Q: What chemical problem does this site pose?

A: The target, a WD40-repeat domain protein from rosids, presents strands and loops where greasy side chains lie among charged groups and exposed backbone. A binder has to cover the greasy parts while finding partners for the polar groups it takes away from water.

Q: Then these are the two chains.

Target: MRRGRDVLTQKDGRDPSHSGLKWSTKGKVENLAWDPHSEHSFVASLKDGTVKSFDIRAADLSPSFTFHANDGEVSSISYNIHAPNLLAMGSADESVKLWDLSNNQPSWIARHLPNAGIVFSVSFSADCPFLLDVGGSEGKLKVWDTLSDTGVSRRYGSNRP

Starting minibinder, 74 residues: MEKLKRKVNEVIVPLKDGDPVLLIVSYIVLRDGIKIYIKISYKGKNYSASLSAKLSDPDVEVDINDVIKILMKR

Predicted structure:
């Protein structure tokens, strides 16, 4: 999934006469994630820390929105399965950031320092939706309860399973 | 539906030697705690470990190098 490409393509393998759709990201793509609450939407994180959201229904193939999520490379992204528009991202600066992407107006929620070294991988749990699994350098696995953050609990506290 | 949930549960951890391992992390909520299950795929073998945490403070740290070292004694 992690590919350094500045163009994303979708091809219909059943109809070879179609040239496929291309989305210009204007930067190398590091990560890609489909929105679990919208079958037509996905986000791409770029090497420079920019995140772009795309809707495959958009006629001009332009991003629905773009924002500067991190001052450096975003190593991993993960959508929350239960909470719409909640996105987690890991960074080589050893932080995990949470963003609310509601209404195509990204809002920064939290920056967490899990003390796991360089954050290589993040993944929201399907079993406990607000627990985030953080894969850090030197073999560290950290579990972070994102509802412990005031910004998260204020927005999503009634959604705790 | 279940396919998406399992992808959400996957996390990659680079070991001290730089080798990446894939973890599948699962949780079971009990009356007085959370049981955390970790499936590890490393060098063609599968390993499993579990640990417990408190419901009030489920934040935990696991050193996957140590877990693999113990389990590879077999």
């Amino acid at each position: 999934m992690r590919r350094g490409r500045d163009v994303l393509t979708q091809k219909d393998g059943r109809d070879p006469s179609h040239s496929g759709l291309k989305w210009s990201t204007k930067g190398k793509v590091e990560n890609l994630a489909w929105d679990p609450h919208s079958e037509h939407s996905f986000v791409a994180s770029l090497k420079d820390g920019t995140v772009k959201s795309f809707d495959i229904r958009a006629a001009d193939l332009s991003p629905s929105f773009t924002f500067h999520a991190n001052d450096g490379e975003v190593s991993s992204i993960s959508y929350n399965i239960h909470a719409p528009n909640l996105l987690a991202m890991g960074s080589a600066d050893e932080s995990v950031k949470l963003w609310d992407l509601s209404n195509n107006q990204p809002s920064w929620i939290a920056r967490h320092l899990p003390n796991a070294g360089i954050v290589f991988s993040v993944s929201f749990s399907a079993d406990c939706p607000f627990l985030l699994d953080v894969g850090g350098s030197e073999g560290k696995l950290k579990v972070w309860d994102t509802l412990s953050d005031t910004g998260v609990s204020r927005r999503y506290g009634s959604n705790r399973p | 539906m279940e396919k998406l949930k399992r992808k959400v549960n996957e996390v990659i951890v680079p070991l001290k030697d730089g080798d990446p391992v894939l973890l599948i992390v699962s949780y079971i909520v009990l009356r007085d705690g959370i049981k955390i299950y970790i499936k590890i795929s490393y060098k063609g073998k599968n390993y499993s470990a579990s640990l417990s945490a408190k419901l009030s403070d489920p934040d935990v740290e696991v050193d996957i190098n140590d877990v693999i070292k113990i389990l590879m004694k077999r």

How is each change to the binder judged?

A: Against the reference, the best design so far, which begins as the starting sequence. All structures and outcomes here are computed, and none has been measured. Residues numbered above 74 always belong to the target.

Q: Trial 1 puts asparagine in place of Asp59. What happens?

A: This binder loop residue rests against the target's Trp144 and hydrogen-bonds to the backbone of Asp145. The calculation has no real preference, so the reference stays. Asparagine loses the tryptophan contact but keeps the hydrogen bond, which apparently needs no negative charge.

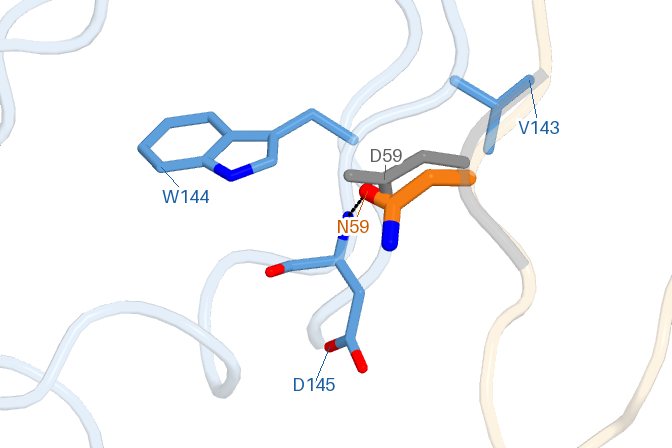
Asparagine in place of Asp59 near the target's Val143, Trp144 and Asp145, with the old side chain gray, the new one orange and target residues blue. In every panel, a dashed line is a polar contact in that particular model; a bond that most other predictions lack is treated as absent in the text.

Q: What about lysine in place of Asn65 in trial 2?

A: Asn65, on the binder's helix, hydrogen-bonds to the backbone of the target's Glu138. The variant is predicted to bind more weakly and is dropped. Lysine only grazes Gly139, and the binder's Pro14 also loses its backbone bond to Glu138. Despite some new packing elsewhere, a long, flexible side chain seems a poor substitute for a short amide at this loop.

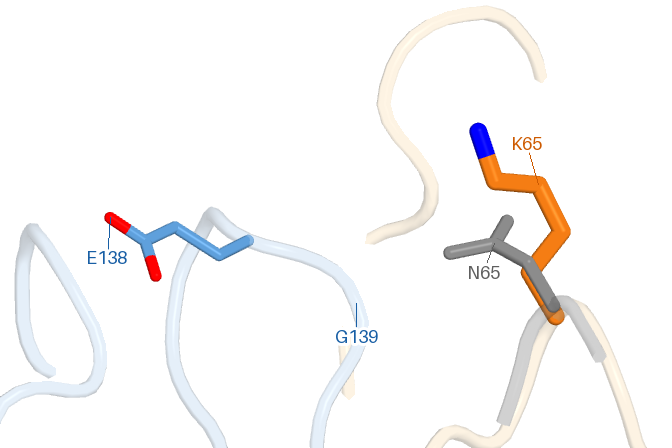
Lysine in place of Asn65, with the target's Glu138 and Gly139.

Q: Trial 3 has glycine in place of Pro58. How does it fare?

A: Pro58 sits in a binder loop, against the target's Leu131 and Asp145. The change is favored by the calculation and becomes the reference. Glycine makes no lasting contact itself, but the binder's Leu55 now meets Leu131, Val62 meets Leu141, and Asp59 trades its Asp145 bond for one to His112. The binder's Ile12 leaves Phe120. Removing the rigid proline probably lets the loop settle differently.

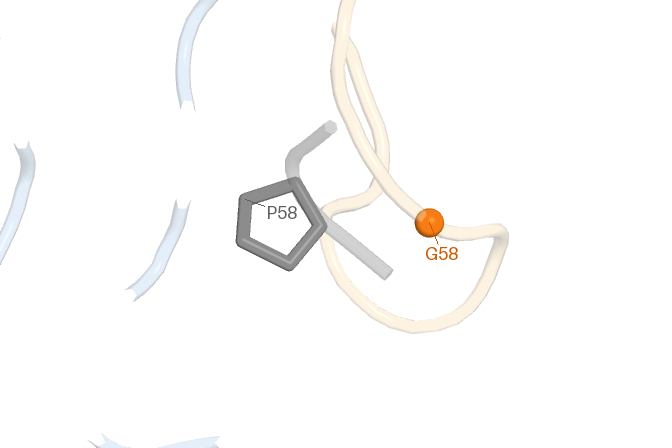
Glycine in place of Pro58, with the old binder overlaid on the new pose and no target residue close enough to draw.

Q: Trial 4 returns to asparagine in place of Asp59. What is the result alongside Gly58?

A: Asp59 now hydrogen-bonds to the target's His112 and still lies against Trp144. This time the change underperforms in silico, and aspartate stays. Asparagine keeps the histidine bond and again loses Trp144. Since that loss was harmless earlier, the difference may be the new partner: histidine could prefer a charged carboxylate to a neutral amide.

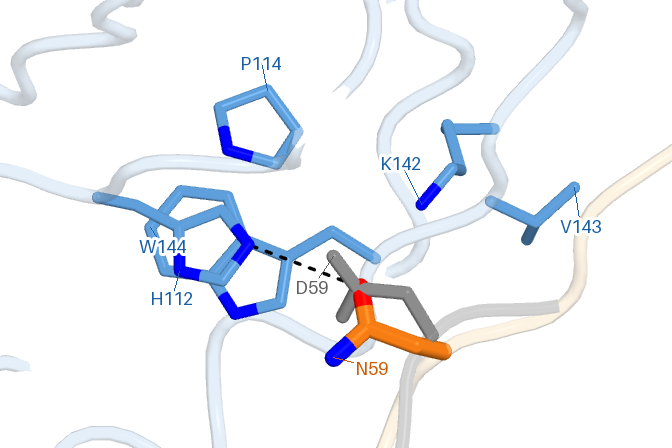
Asparagine in place of Asp59, with target residues including His112 and Trp144.

Q: And histidine in place of Ile38, in trial 5?

A: From a binder strand, Ile38 presses on the target's Leu141. The calculation disfavors the swap, which is discarded. Histidine hardly reaches the leucine, and its flat, polar ring is probably a poorer match for that greasy surface than a branched hydrocarbon.

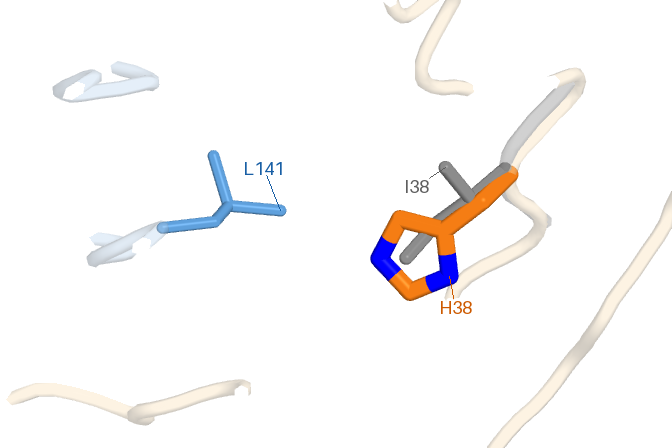
Histidine in place of Ile38, with the target's Leu141.

Q: Trial 6 puts arginine in place of Ile12. Does it matter?

A: Ile12, in the binder's first strand, hydrogen-bonds through its backbone to the target's Ser121. The variant performs about equally in silico and is not kept. The bond survives, and both arginine and the binder's Pro20 touch Phe120, while Pro14 loses its bond to Glu138. The gains and the loss may cancel.

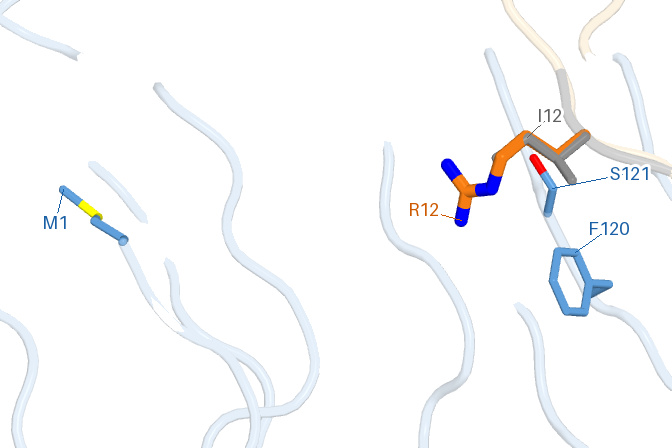
Arginine in place of Ile12, with the target's Met1, Phe120 and Ser121.

Q: What comes of tyrosine in place of Ile36 in trial 7?

A: Ile36 shares a binder strand with Ile38 and only brushes the target's Val143. The design is predicted to bind much more weakly, so isoleucine remains. Tyrosine does pack against Val143, and the binder's Ile34 reaches Leu131, though Val11 leaves Ser121. These contacts don't explain so large a drop. Possibly the bulky ring crowds the binder's own fold or the interface.

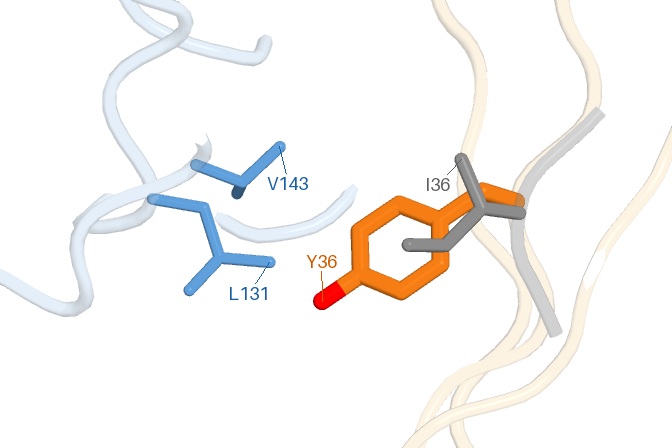
Tyrosine in place of Ile36, with the target's Leu131 and Val143.

Q: What comes of methionine in place of Val13 in trial 8?

A: Val13, in the binder's first strand, touches the target's Gly139 and Lys140. Methionine outperforms it in silico, and this design becomes the reference. It keeps those contacts and extends to Gly135, Gly136 and Leu141. Glycines leave room at a surface, which a longer, flexible, nonpolar side chain can plausibly fill. Nearby, the binder's Val25 gains Leu141 and Asn9 gains a backbone bond to Ser123, while Pro14 shifts from Gly136 to Ser137 and loses its Glu138 bond.

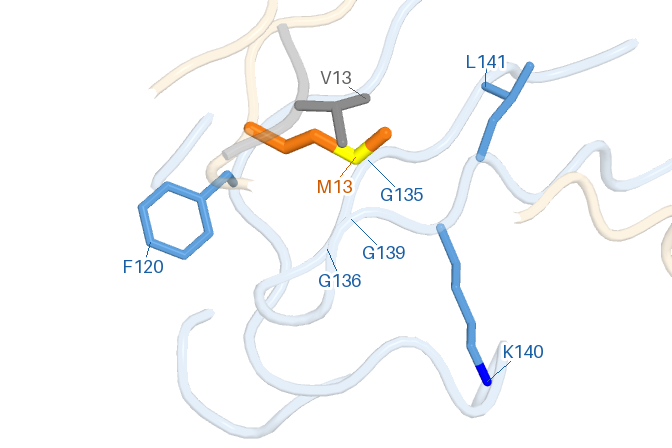
Methionine in place of Val13, with target residues including Gly135, Gly136, Gly139, Lys140 and Leu141.

Q: Trial 9 repeats arginine in place of Ile12, now beside Met13. How does that compare?

A: Ile12 still offers its backbone to the target's Ser121. Again the calculation sees little difference, and the reference holds. Arginine preserves that bond, now without reaching Phe120, and the binder's Asn9 loses its bond to Ser123. Both trials suggest that position 12 contributes mainly through its backbone.

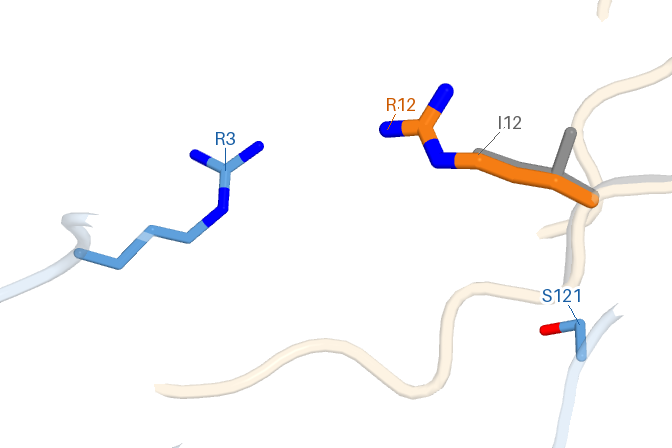
Arginine in place of Ile12, with the target's Arg3 and Ser121.

Q: What about serine in place of Glu10 in trial 10?

A: Glu10, on the same binder strand, skims the target's Ser121 and Ser123. Predicted binding is essentially unchanged, and the change is left out. Serine is just as loosely engaged, so glutamate's length and charge seem to add little.

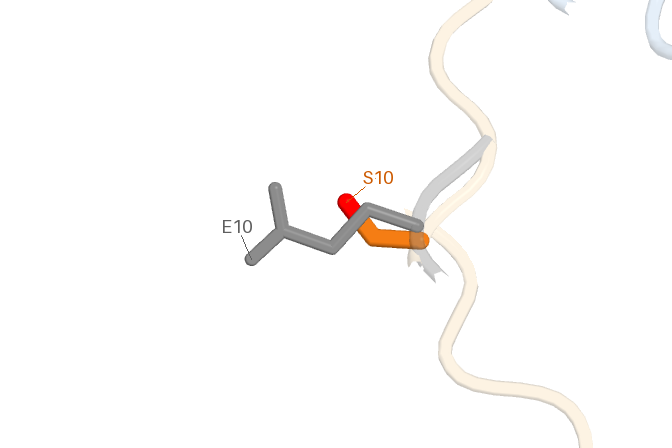
Serine in place of Glu10, with no target residue near enough to draw.

Q: Trial 11 has glutamate in place of Val29. What follows?

A: Val29, in the binder's second strand, has only a glancing contact with the target's Cys128. The two designs come out level in silico, so valine stays. Glutamate packs more fully on the cysteine but gains no salt bridge or hydrogen bond, which may be why the contact brings no benefit.

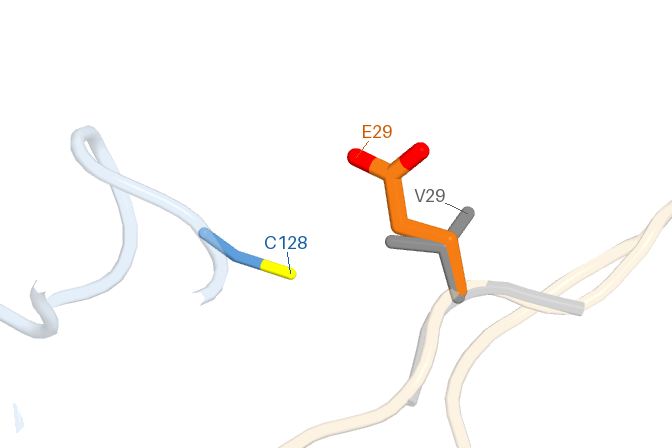
Glutamate in place of Val29, with the target's Cys128.

Q: And glutamine in place of Glu2, in trial 12?

A: Glu2, near the binder's amino terminus, has no persistent target contact. The change is neither favored nor disfavored, and is not adopted. Glutamine also stays clear, so the charge probably matters little. The binder's Asn9 exchanges its Ser123 bond for bonds to Ser125 and Asp133, with no evident net effect.

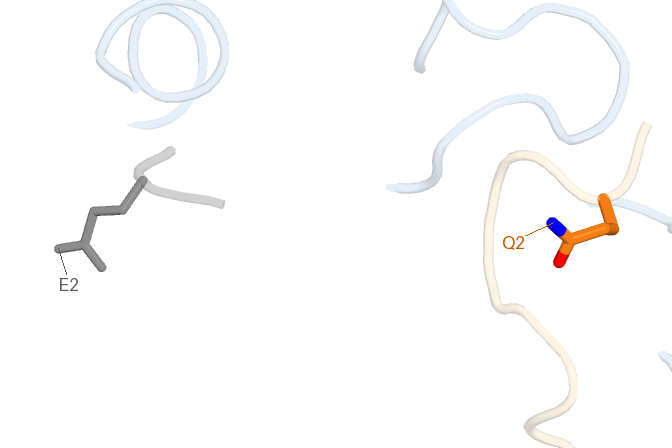
Glutamine in place of Glu2, with the old binder overlaid on the new pose and no target residue close enough to draw.

Q: Trial 13 puts valine in place of Asn9. How does it do?

A: This binder loop residue lies against the target's Ser125, bonds through its own backbone to Ser123, and bonds to the backbone of Ala126. The variant is predicted to bind about as tightly, leaving the reference in place. Valine loses both hydrogen bonds and packs on Ser125 and Asp133, while the binder's Val25 leaves Leu141. Those bonds may be worth little more than bonds to water.

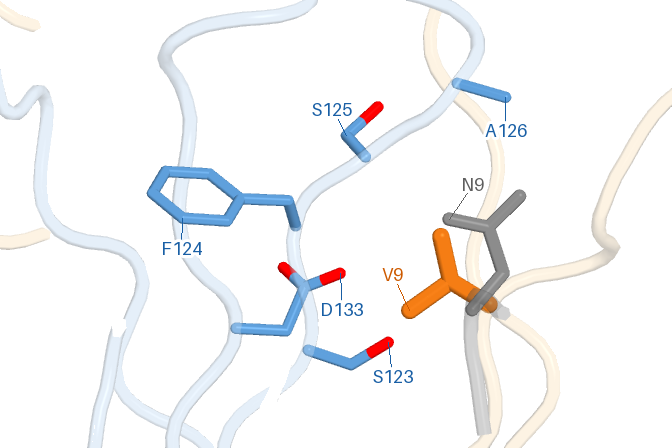
Valine in place of Asn9, with target residues including Ser123, Ser125, Ala126 and Asp133.

Q: What happens in trial 14, with arginine in place of Pro14?

A: Pro14, in the binder's first strand, touches the target's Phe120 and Ser137 and pairs backbone to backbone with Gly139. Neither design pulls ahead in silico, and proline is retained. Arginine keeps Phe120 and Gly139 and adds a backbone bond to Gly136, plausibly using the amide hydrogen that proline lacks. It loses Ser137, the binder's Met13 leaves Gly136, and Asn9 changes partners, so this looks like an even trade.

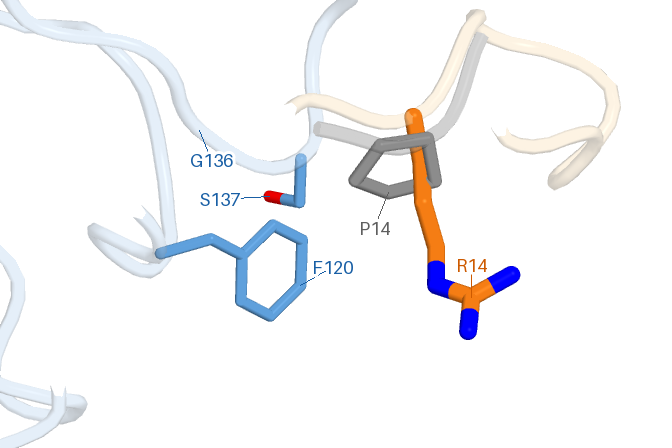
Arginine in place of Pro14, with the target's Phe120, Gly136 and Ser137.

Q: How about asparagine in place of Lys7 in trial 15?

A: Lys7, in a binder loop, lightly touches the target's Ser78 and Ser123. The calculation is indifferent, so the change is not carried forward. Asparagine merely grazes Ser123, suggesting that the positive charge was doing little.

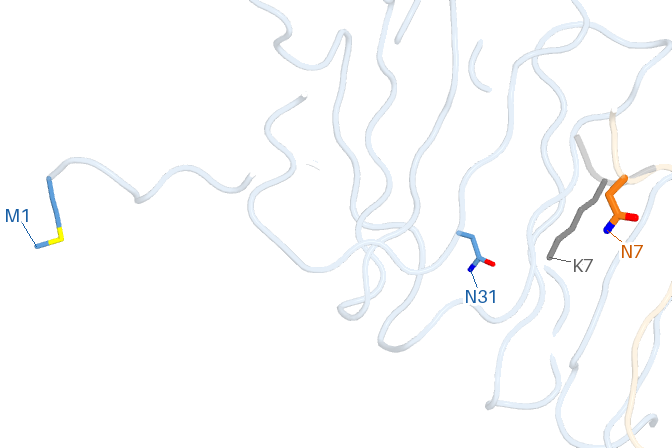
Asparagine in place of Lys7, with the target's Met1 and Asn31.

Q: And histidine in place of Lys7, in trial 16?

A: The reference still has lysine's faint contacts with those target serines. Predicted binding again hardly moves, and lysine stays. Histidine holds no stable contact, while the binder's Asn9 loses its Ser123 bond and Leu55 leaves Asp145. Both substitutions point to a peripheral position.

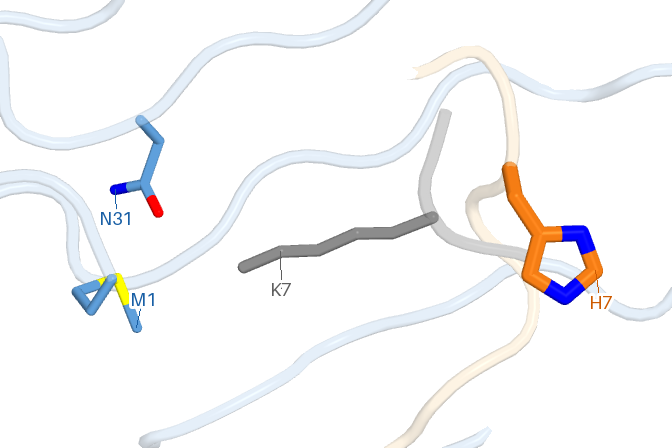
Histidine in place of Lys7, with the target's Met1 and Asn31.

Q: Trial 17 has lysine in place of Tyr27. What is the outcome?

A: Tyr27, in the binder's second strand, lies across the target's Ser125, Asp127, Cys128, Leu131, Asp133 and Val143. It hydrogen-bonds to Asp133 and, through its backbone, to Asp127. The variant matches the reference in silico without displacing it. Lysine keeps the backbone bond and much of the packing, bonds to Ser125, and forms a salt bridge with Asp133. A hydrocarbon stem with a polar tip seems able to do the tyrosine's job.

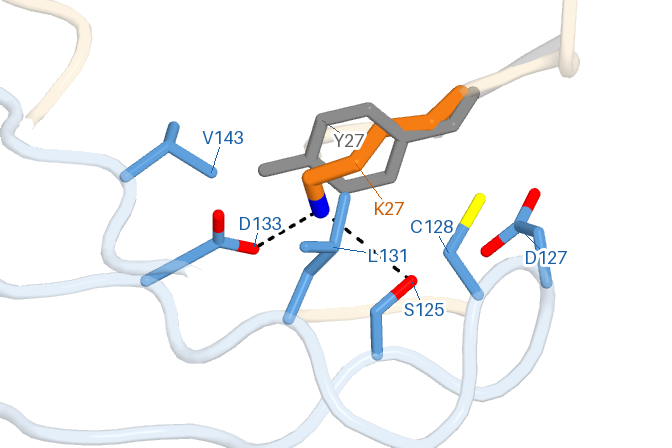
Lysine in place of Tyr27, with the target's Ser125, Asp127, Cys128, Leu131, Asp133 and Val143.

Q: Which design comes out best overall?

A: The one from trial 8, with methionine in place of Val13 and glycine in place of Pro58. It is predicted to bind more tightly than the start, and its interface is modelled with confidence.

Final binder: MEKLKRKVNEVIMPLKDGDPVLLIVSYIVLRDGIKIYIKISYKGKNYSASLSAKLSDGDVEVDINDVIKILMKR

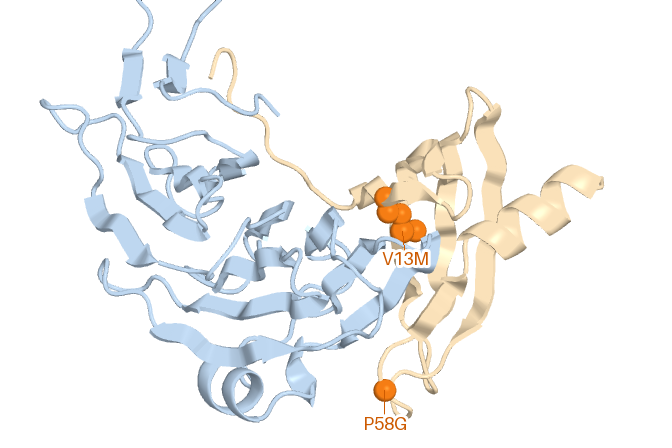
The final complex, with the target pale blue, the binder pale orange and side chains that differ from the start as orange spheres.

Q: So what does this target want from a binder?

A: The predictions favor backbone pairing backed by nonpolar packing. The binder's Val60, Val62 and Ile64 pair with the target's Val143, Leu141 and Gly139, and binder positions 12 and 14 add backbone bonds while tolerating arginine. The binder's Val11, Met13, Leu23, Val25, Ile38 and Ile64 cover the target's Leu141, with methionine's reach preferred over valine at 13. The binder's Glu61 forms salt bridges to Lys140 and Lys142, though no trial tests it.

In the binder, the calculation also prefers glycine to proline at 58, aspartate at 59 once it meets the target's His112, and asparagine at 65 for the Glu138 backbone. Position 27 accepts tyrosine or lysine, both offering packing and a partner for the target's Asp133. Positions 2, 7, 9, 10 and 29 tolerate the changes tried, without gain. The predictions advise against histidine at 38, lysine at 65, asparagine at 59 beside Gly58 and, above all, tyrosine at 36.